# A nanobody against a DUF1273 family protein

The starting design is a 116-residue nanobody set against a DUF1273 family protein from Candidatus Faecivivens.

Target: MPAPFDQSRKARSACFTGHRPRMLTNCRLDDLRLDLHIAIQEAVDAGYQYFYCGMAMGSDIIAGELVLALREQFPEIKLICVAPFDAQTDGWPEEWRQRYYRLRDAADEKVSLMPVRFSEGYLVRNRYMVDHSSLLIGVYNGTPWGGTAYTVRYARSQGLKIRLITPAAYRK

Starting nanobody: QVQLQESGGGLVQAGGSLRLSCAASGNTVSPDIMGWYRQAPGKEREFVAGIDPLGAFYADSVKGRFTISRDNAKNTVYLQMNSLKPEDTAVYYCAAYLFSDDRPYWGQGTQVTVSS

Computed backbone of the complex, before any changes:
Amino acid sequence: MPAPFDQSRKARSACFTGHRPRMLTNCRLDDLRLDLHIAIQEAVDAGYQYFYCGMAMGSDIIAGELVLALREQFPEIKLICVAPFDAQTDGWPEEWRQRYYRLRDAADEKVSLMPVRFSEGYLVRNRYMVDHSSLLIGVYNGTPWGGTAYTVRYARSQGLKIRLITPAAYRK
Amino acid sequence: QVQLQESGGGLVQAGGSLRLSCAASGNTVSPDIMGWYRQAPGKEREFVAGIDPLGAFYADSVKGRFTISRDNAKNTVYLQMNSLKPEDTAVYYCAAYLFSDDRPYWGQGTQVTVSS
Repeated sequence: MPAPFDQSRKARSACFTGHRPRMLTNCRLDDLRLDLHIAIQEAVDAGYQYFYCGMAMGSDIIAGELVLALREQFPEIKLICVAPFDAQTDGWPEEWRQRYYRLRDAADEKVSLMPVRFSEGYLVRNRYMVDHSSLLIGVYNGTPWGGTAYTVRYARSQGLKIRLITPAAYRK
Repeated sequence: QVQLQESGGGLVQAGGSLRLSCAASGNTVSPDIMGWYRQAPGKEREFVAGIDPLGAFYADSVKGRFTISRDNAKNTVYLQMNSLKPEDTAVYYCAAYLFSDDRPYWGQGTQVTVSS
């Protein structure tokens, strides 16, 4: 079971949301990594220690990999991987499956909300991460539609600080 | 996987009202988000209204005139369109989104024509 909610921990916790590969096809991934690195470093400098990652393909996995890289320099920061259920990677390309499991295995904490797939799984997972955090770092193109848009709206409704990264392909 | 069928389009005079319906079928999982886009001739498809677990959200151009609602038991979303203007003339497309699939599903569209 996940650890009990801790309000002092919440104040030093950030979570990620962001677009999956389909929405990133026109983006330079090196630019995205740089932008995420800057945002994560800002959070570390501001005292954030716990980084919640949903491990979705694309932005989530990239952000988690950056947290692991920064953990080498800042051993006090922790990666918390949250899956909706054990079978999250069913049907994924092999490259993304390998990155997922490497990330999960290196994480400081692992949470799987249910042992089997259930219809509300992704919604519950996203709310769990937001509910345990005070900062949302999101890779988001501004579209009102989709899972990333929903998570940003939920985080705002819960009073989180919001740090958005607009992928270079979508900047005006 | 998810099939969407729109109904309720038609011809109406400016200032009038229409109610669109969209029923989702084709699997046992209800869509997480349902909503409406529209496309006028020669323009790109644009967002109109959506409804997700937090509630309804709207494009600025339709706020106060359009209301979206959802009947989860029927997997049906409704768009009540009031105070219609000629610029609302478009093909209205129902849309659905499942967090698991991370892609939109589209209906075939229903024509709404607002005459002056």

All structures and outcomes here are computed, and none has been tested experimentally. Numbering is sequential along each chain, without an antibody scheme.

The nanobody's I33, Y37, F47, A95 and Y97 gather around the target's loop residue W145. CDR2 lies against the target helix carrying Y150, R153 and Y154, while CDR3 reaches the target's Y122, L123, R20 and R22. Each round mutates the baseline, the best nanobody so far.

## CDR2 beside the target helices

Q: P53 packs against the target's L123 and Y150. What does P53D do?

A: It ranks better and becomes the baseline. D53 still rests on Y150, now hydrogen-bonds to it, and forms a salt bridge with target R127. A carboxylate probably suits this spot because it can engage two polar groups that proline cannot.

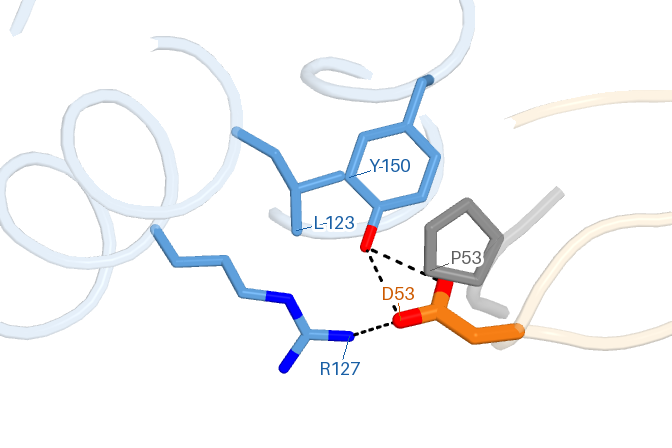
P53D near target L123, R127 and Y150, with the old side chain gray, the new one orange and target residues blue. Dashes in these pictures mark polar contacts in a single prediction; some don't hold up in repeat predictions, and the text doesn't count them.

## CDR1 and the neighboring loops

Q: G35 grazes target W145, and S100 brushes target S119 and Y122. How does G35P+S100D fare?

A: The pair ranks worse and is dropped. P35 packs on W145, and D100 gains a salt bridge and backbone hydrogen bond with target R20. D102 also adds contacts, but F47 and F57 lose target P144, and A95 loses W145. The loosened grip on that loop may outweigh the gains, though neither mutation can be singled out.

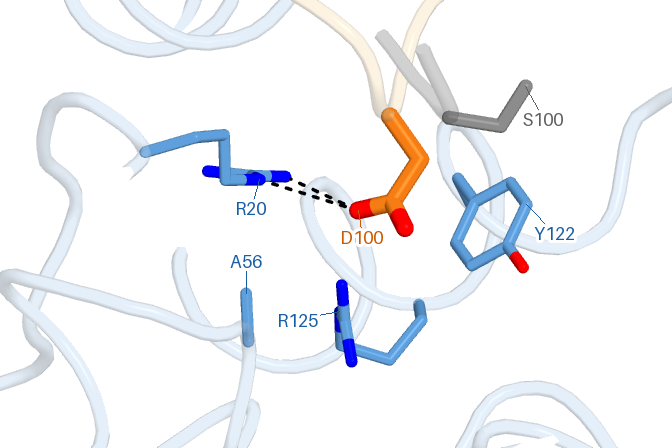
S100D with target R20, A56, Y122 and R125, the old binder overlaid on the new pose.

Q: I33 sits against target W145 and G146. What follows from I33L?

A: The design ranks worse, so I33 stays. Leucine keeps W145 but misses G146, and Y97 stops packing on target G147. Isoleucine branches closer to the backbone, which may fit this loop more snugly.

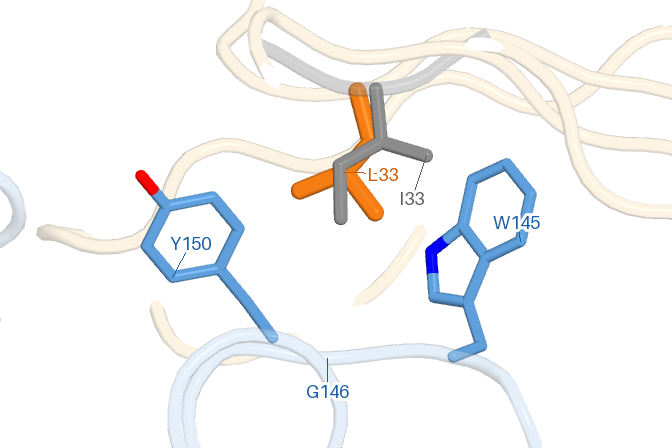
I33L beside target W145, G146 and Y150.

Q: D52 packs on target Y150 and pairs with R153, while Y97 lines target W145 through G147 and hydrogen-bonds to the G147 backbone. What about D52G+Y97D?

A: This ranks far worse and is discarded. No reliable binding arrangement is predicted, so new contacts cannot be read. Removing a salt bridge and an aromatic ring together could unseat the binder, but their separate effects are unknown.

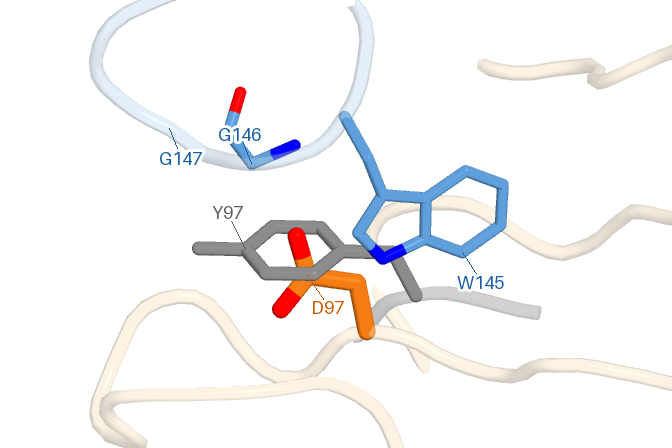
Y97D with target W145, G146 and G147.

Q: L54 touches target Y150, R153 and Y154, and Y97 still lies along the W145 loop. Where does L54I+Y97S land?

A: It ranks about the same, and the baseline stands. I54 keeps all of leucine's partners. S97 packs on and hydrogen-bonds to W145, which P104 now packs against too, while F99 and D102 shed contacts. Gains and losses may roughly cancel.

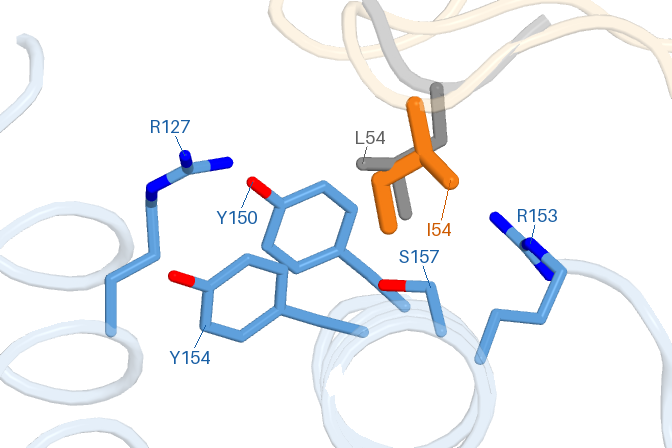
L54I among target R127, Y150, R153, Y154 and S157.

## Around the W145 loop

Q: P104, in CDR3, only skims target W145. What is the effect of P104D?

A: It ranks far better and is carried forward. D104 hydrogen-bonds to W145, although Y97 loses its bond to the target's G147 backbone. Tryptophan's ring NH is a good donor for a carboxylate, and nearby target R22 may also favor negative charge. The exchange of hydrogen bonds alone does not explain so large a gain.

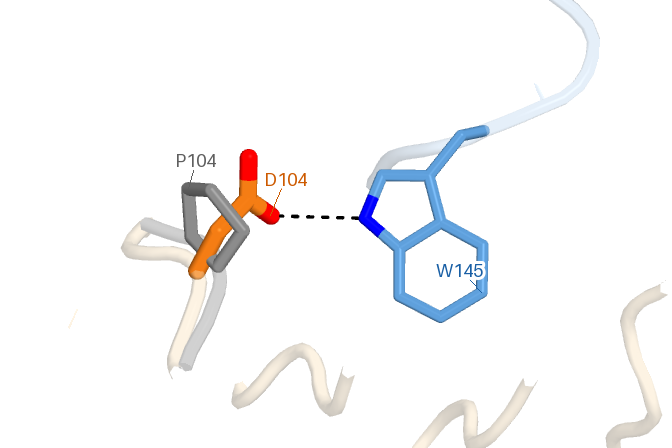
P104D next to target W145.

Q: F57 spans target P144 and R153. How does F57L compare?

A: Leucine ranks worse here, and F57 remains. L57 touches R153 but not P144, suggesting that the longer, flat ring is needed to reach both the loop and the helix.

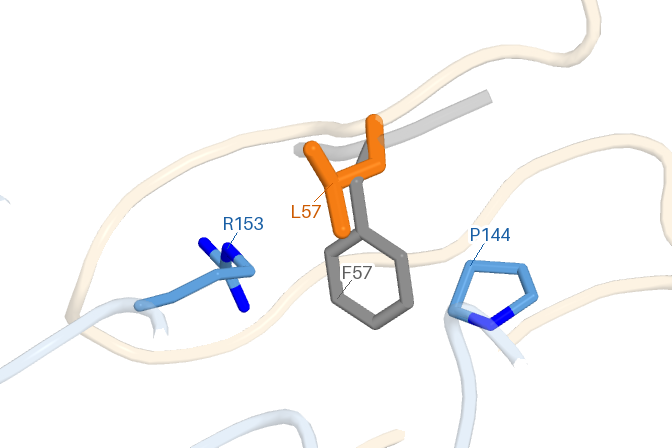
F57L with target P144 and R153.

Q: I33 contacts target W145 and G146, and L54 contacts target Y150, R153 and Y154. What happens with I33Y+L54T?

A: The result ranks far worse and is set aside. The model cannot place this binder with confidence. Tyrosine may crowd the loop, and threonine offers the helix less hydrophobic surface, but this round cannot separate the two.

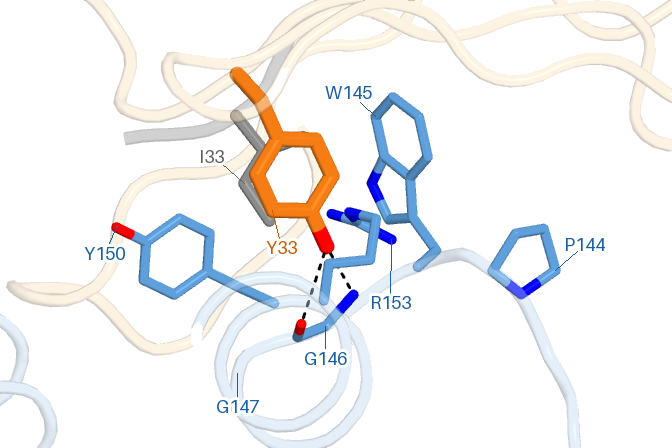
I33Y near target P144, W145, G146, G147, Y150 and R153.

## CDR3 facing R20, R22 and Y122

Q: R103 makes only glancing contact with target R22. Does R103S change the ranking?

A: It is essentially unchanged, so the baseline keeps R103. Serine finds no lasting partner on the target. Position 103 appears to contribute little with either side chain.

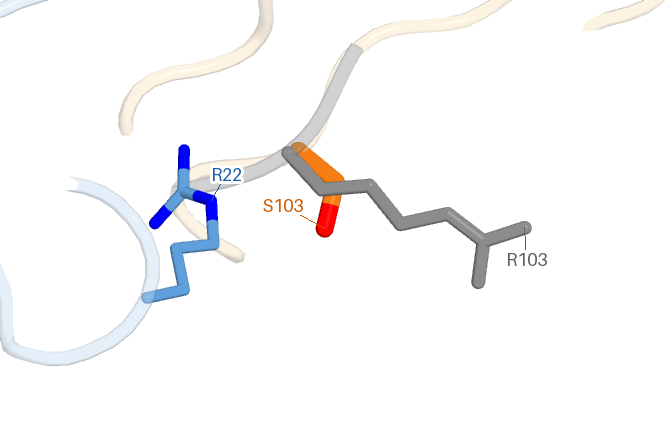
R103S near target R22.

Q: F99 packs on target Y122, L123, G147 and Y150. D102 packs on target R20, salt-bridges to R20 and R22, and hydrogen-bonds to R22 through backbone. What does F99Y+D102L bring?

A: The pair ranks level with the baseline and is not adopted. Y99 keeps phenylalanine's partners and adds a hydrogen bond to the G147 backbone. L102 trades the arginines for packing on Y122, while V29 and Y97 lose target S119 and G146, respectively. The new contacts may simply offset the lost ones.

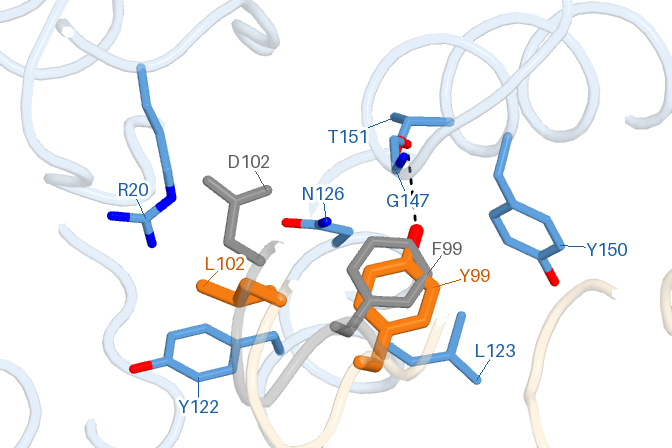
F99Y+D102L with target R20, Y122, L123, N126, G147, Y150 and T151.

Q: F99 has those same partners, and R103 still grazes target R22. How does F99E+R103S turn out?

A: It ranks better, and both mutations join the baseline. E99 keeps packing on Y122 and L123, hydrogen-bonds to target N126, and makes a salt bridge and backbone hydrogen bond with R20. D102 gives up its R20 bridge but packs on R22, while D32 settles on L123 and S100 on Y122. Since R103S alone makes little difference, glutamate probably supplies the gain by reaching polar partners that phenylalanine leaves unused.

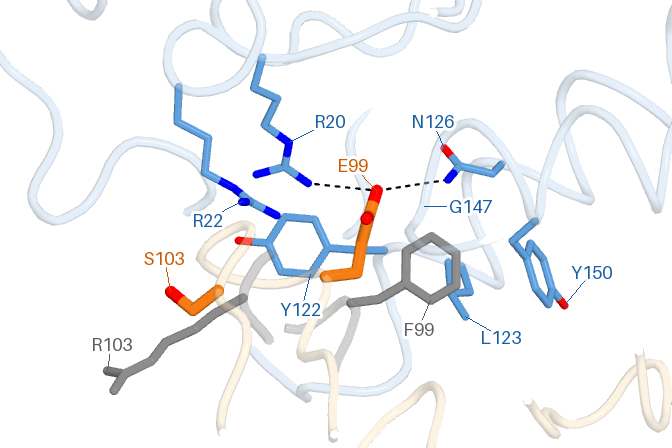
F99E+R103S with target R20, R22, Y122, L123, N126, G147 and Y150.

Q: Y97 lies across target W145, G146 and G147. What comes of Y97L?

A: It ranks worse, leaving tyrosine in place. L97 misses G147, and E99 loses target L123 and N126, although D102 regains its bridge to R20. Leucine may disturb how CDR3 sits. Size alone is an unlikely explanation, because the smaller serine is tolerated alongside L54I on an earlier baseline.

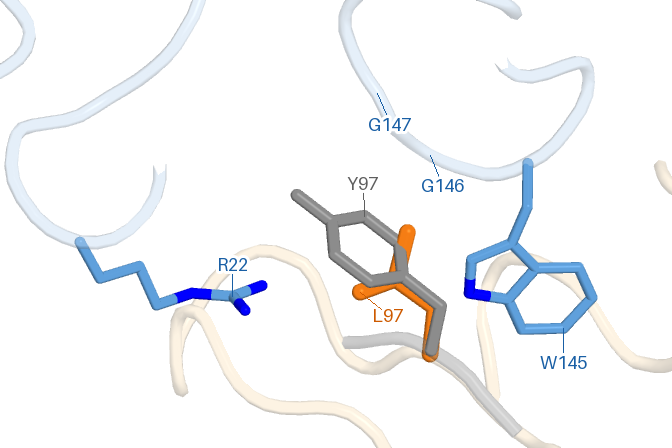
Y97L beside target R22, W145, G146 and G147.

Q: E99 engages target R20, Y122, L123 and N126. E99D keeps the charge on a shorter side chain, so how does it rank?

A: Worse, and E99 is retained. D99 preserves the R20 interactions and the packing but loses the hydrogen bond to N126. Glutamate's extra methylene probably lets it reach both polar partners at once.

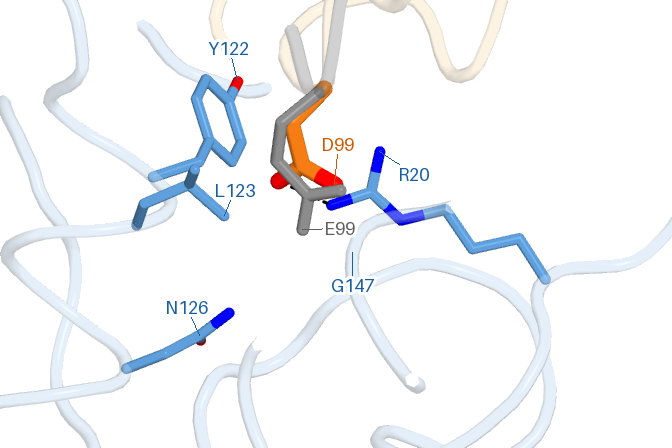
E99D with target R20, Y122, L123, N126 and G147.

## CDR2 along the Y150 helix

Q: D52 rests on target Y150 and forms a salt bridge with R153. What does D52N do?

A: The mutant ranks far worse and is rejected. N52 still packs on Y150, but the bridge is gone, and E99 loses its hydrogen bonds with target R20 and N126. Asparagine is nearly the same shape as aspartate, so the charge is probably what anchors this position.

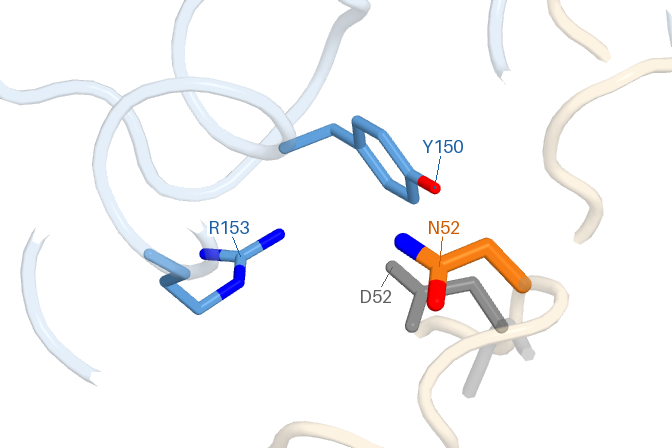
D52N beside target Y150 and R153.

Q: L54 now packs on target Y150 and Y154. How does L54T fare by itself?

A: It ranks far worse, so L54 stays. T54 touches the same tyrosines, and the contacts alone do not explain the drop. A smaller, more polar side chain may cover the rings poorly, consistent with isoleucine being tolerated in L54I+Y97S. This mutation could also account for the poor showing of I33Y+L54T.

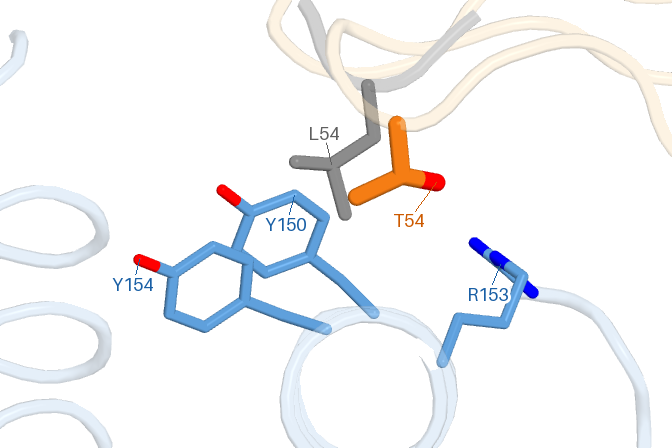
L54T with target Y150, R153 and Y154.

## The resulting interface

The best design carries P53D+F99E+R103S+P104D. It ranks far better than the start, and its interface is predicted with confidence.

Final nanobody: QVQLQESGGGLVQAGGSLRLSCAASGNTVSPDIMGWYRQAPGKEREFVAGIDDLGAFYADSVKGRFTISRDNAKNTVYLQMNSLKPEDTAVYYCAAYLESDDSDYWGQGTQVTVSS

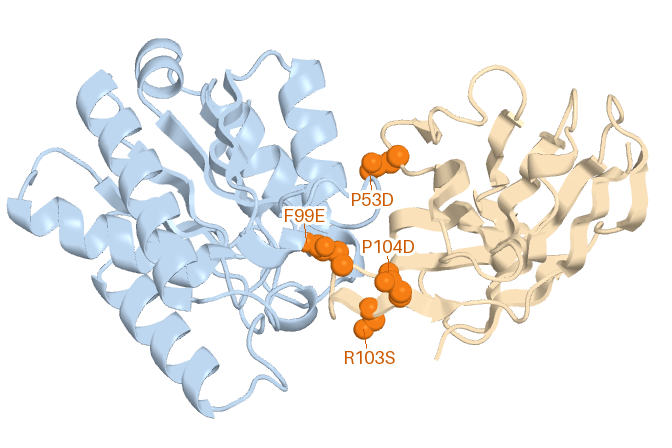
The final complex, with the target pale blue, the binder pale orange and side chains that differ from the start as orange spheres.

The predictions favor acidic side chains placed precisely against this target's arginines. Binder D52 pairs with target R153, D53 with R127 and E99 with R20. D102 and D104 both pair with R22 in the final model. Several of these acids also make a hydrogen bond: D53 to target Y150, E99 to N126 and D104 to W145. Position 99 does best with glutamate's reach, while position 103 accepts arginine or serine.

The models also favor close hydrophobic packing. Binder I33, Y37, F47, A95 and Y97 surround target W145, aromatic F57 links target P144 and R153, and a sizeable nonpolar residue at position 54 covers target Y150 and Y154.

The predictions argue most strongly against removing the charge at binder position 52 or putting threonine at 54. They also disfavor aspartate in place of E99 and leucine at 33, 57 or 97, and they give no support to adding a salt bridge at the cost of packing on the target's P144 and W145.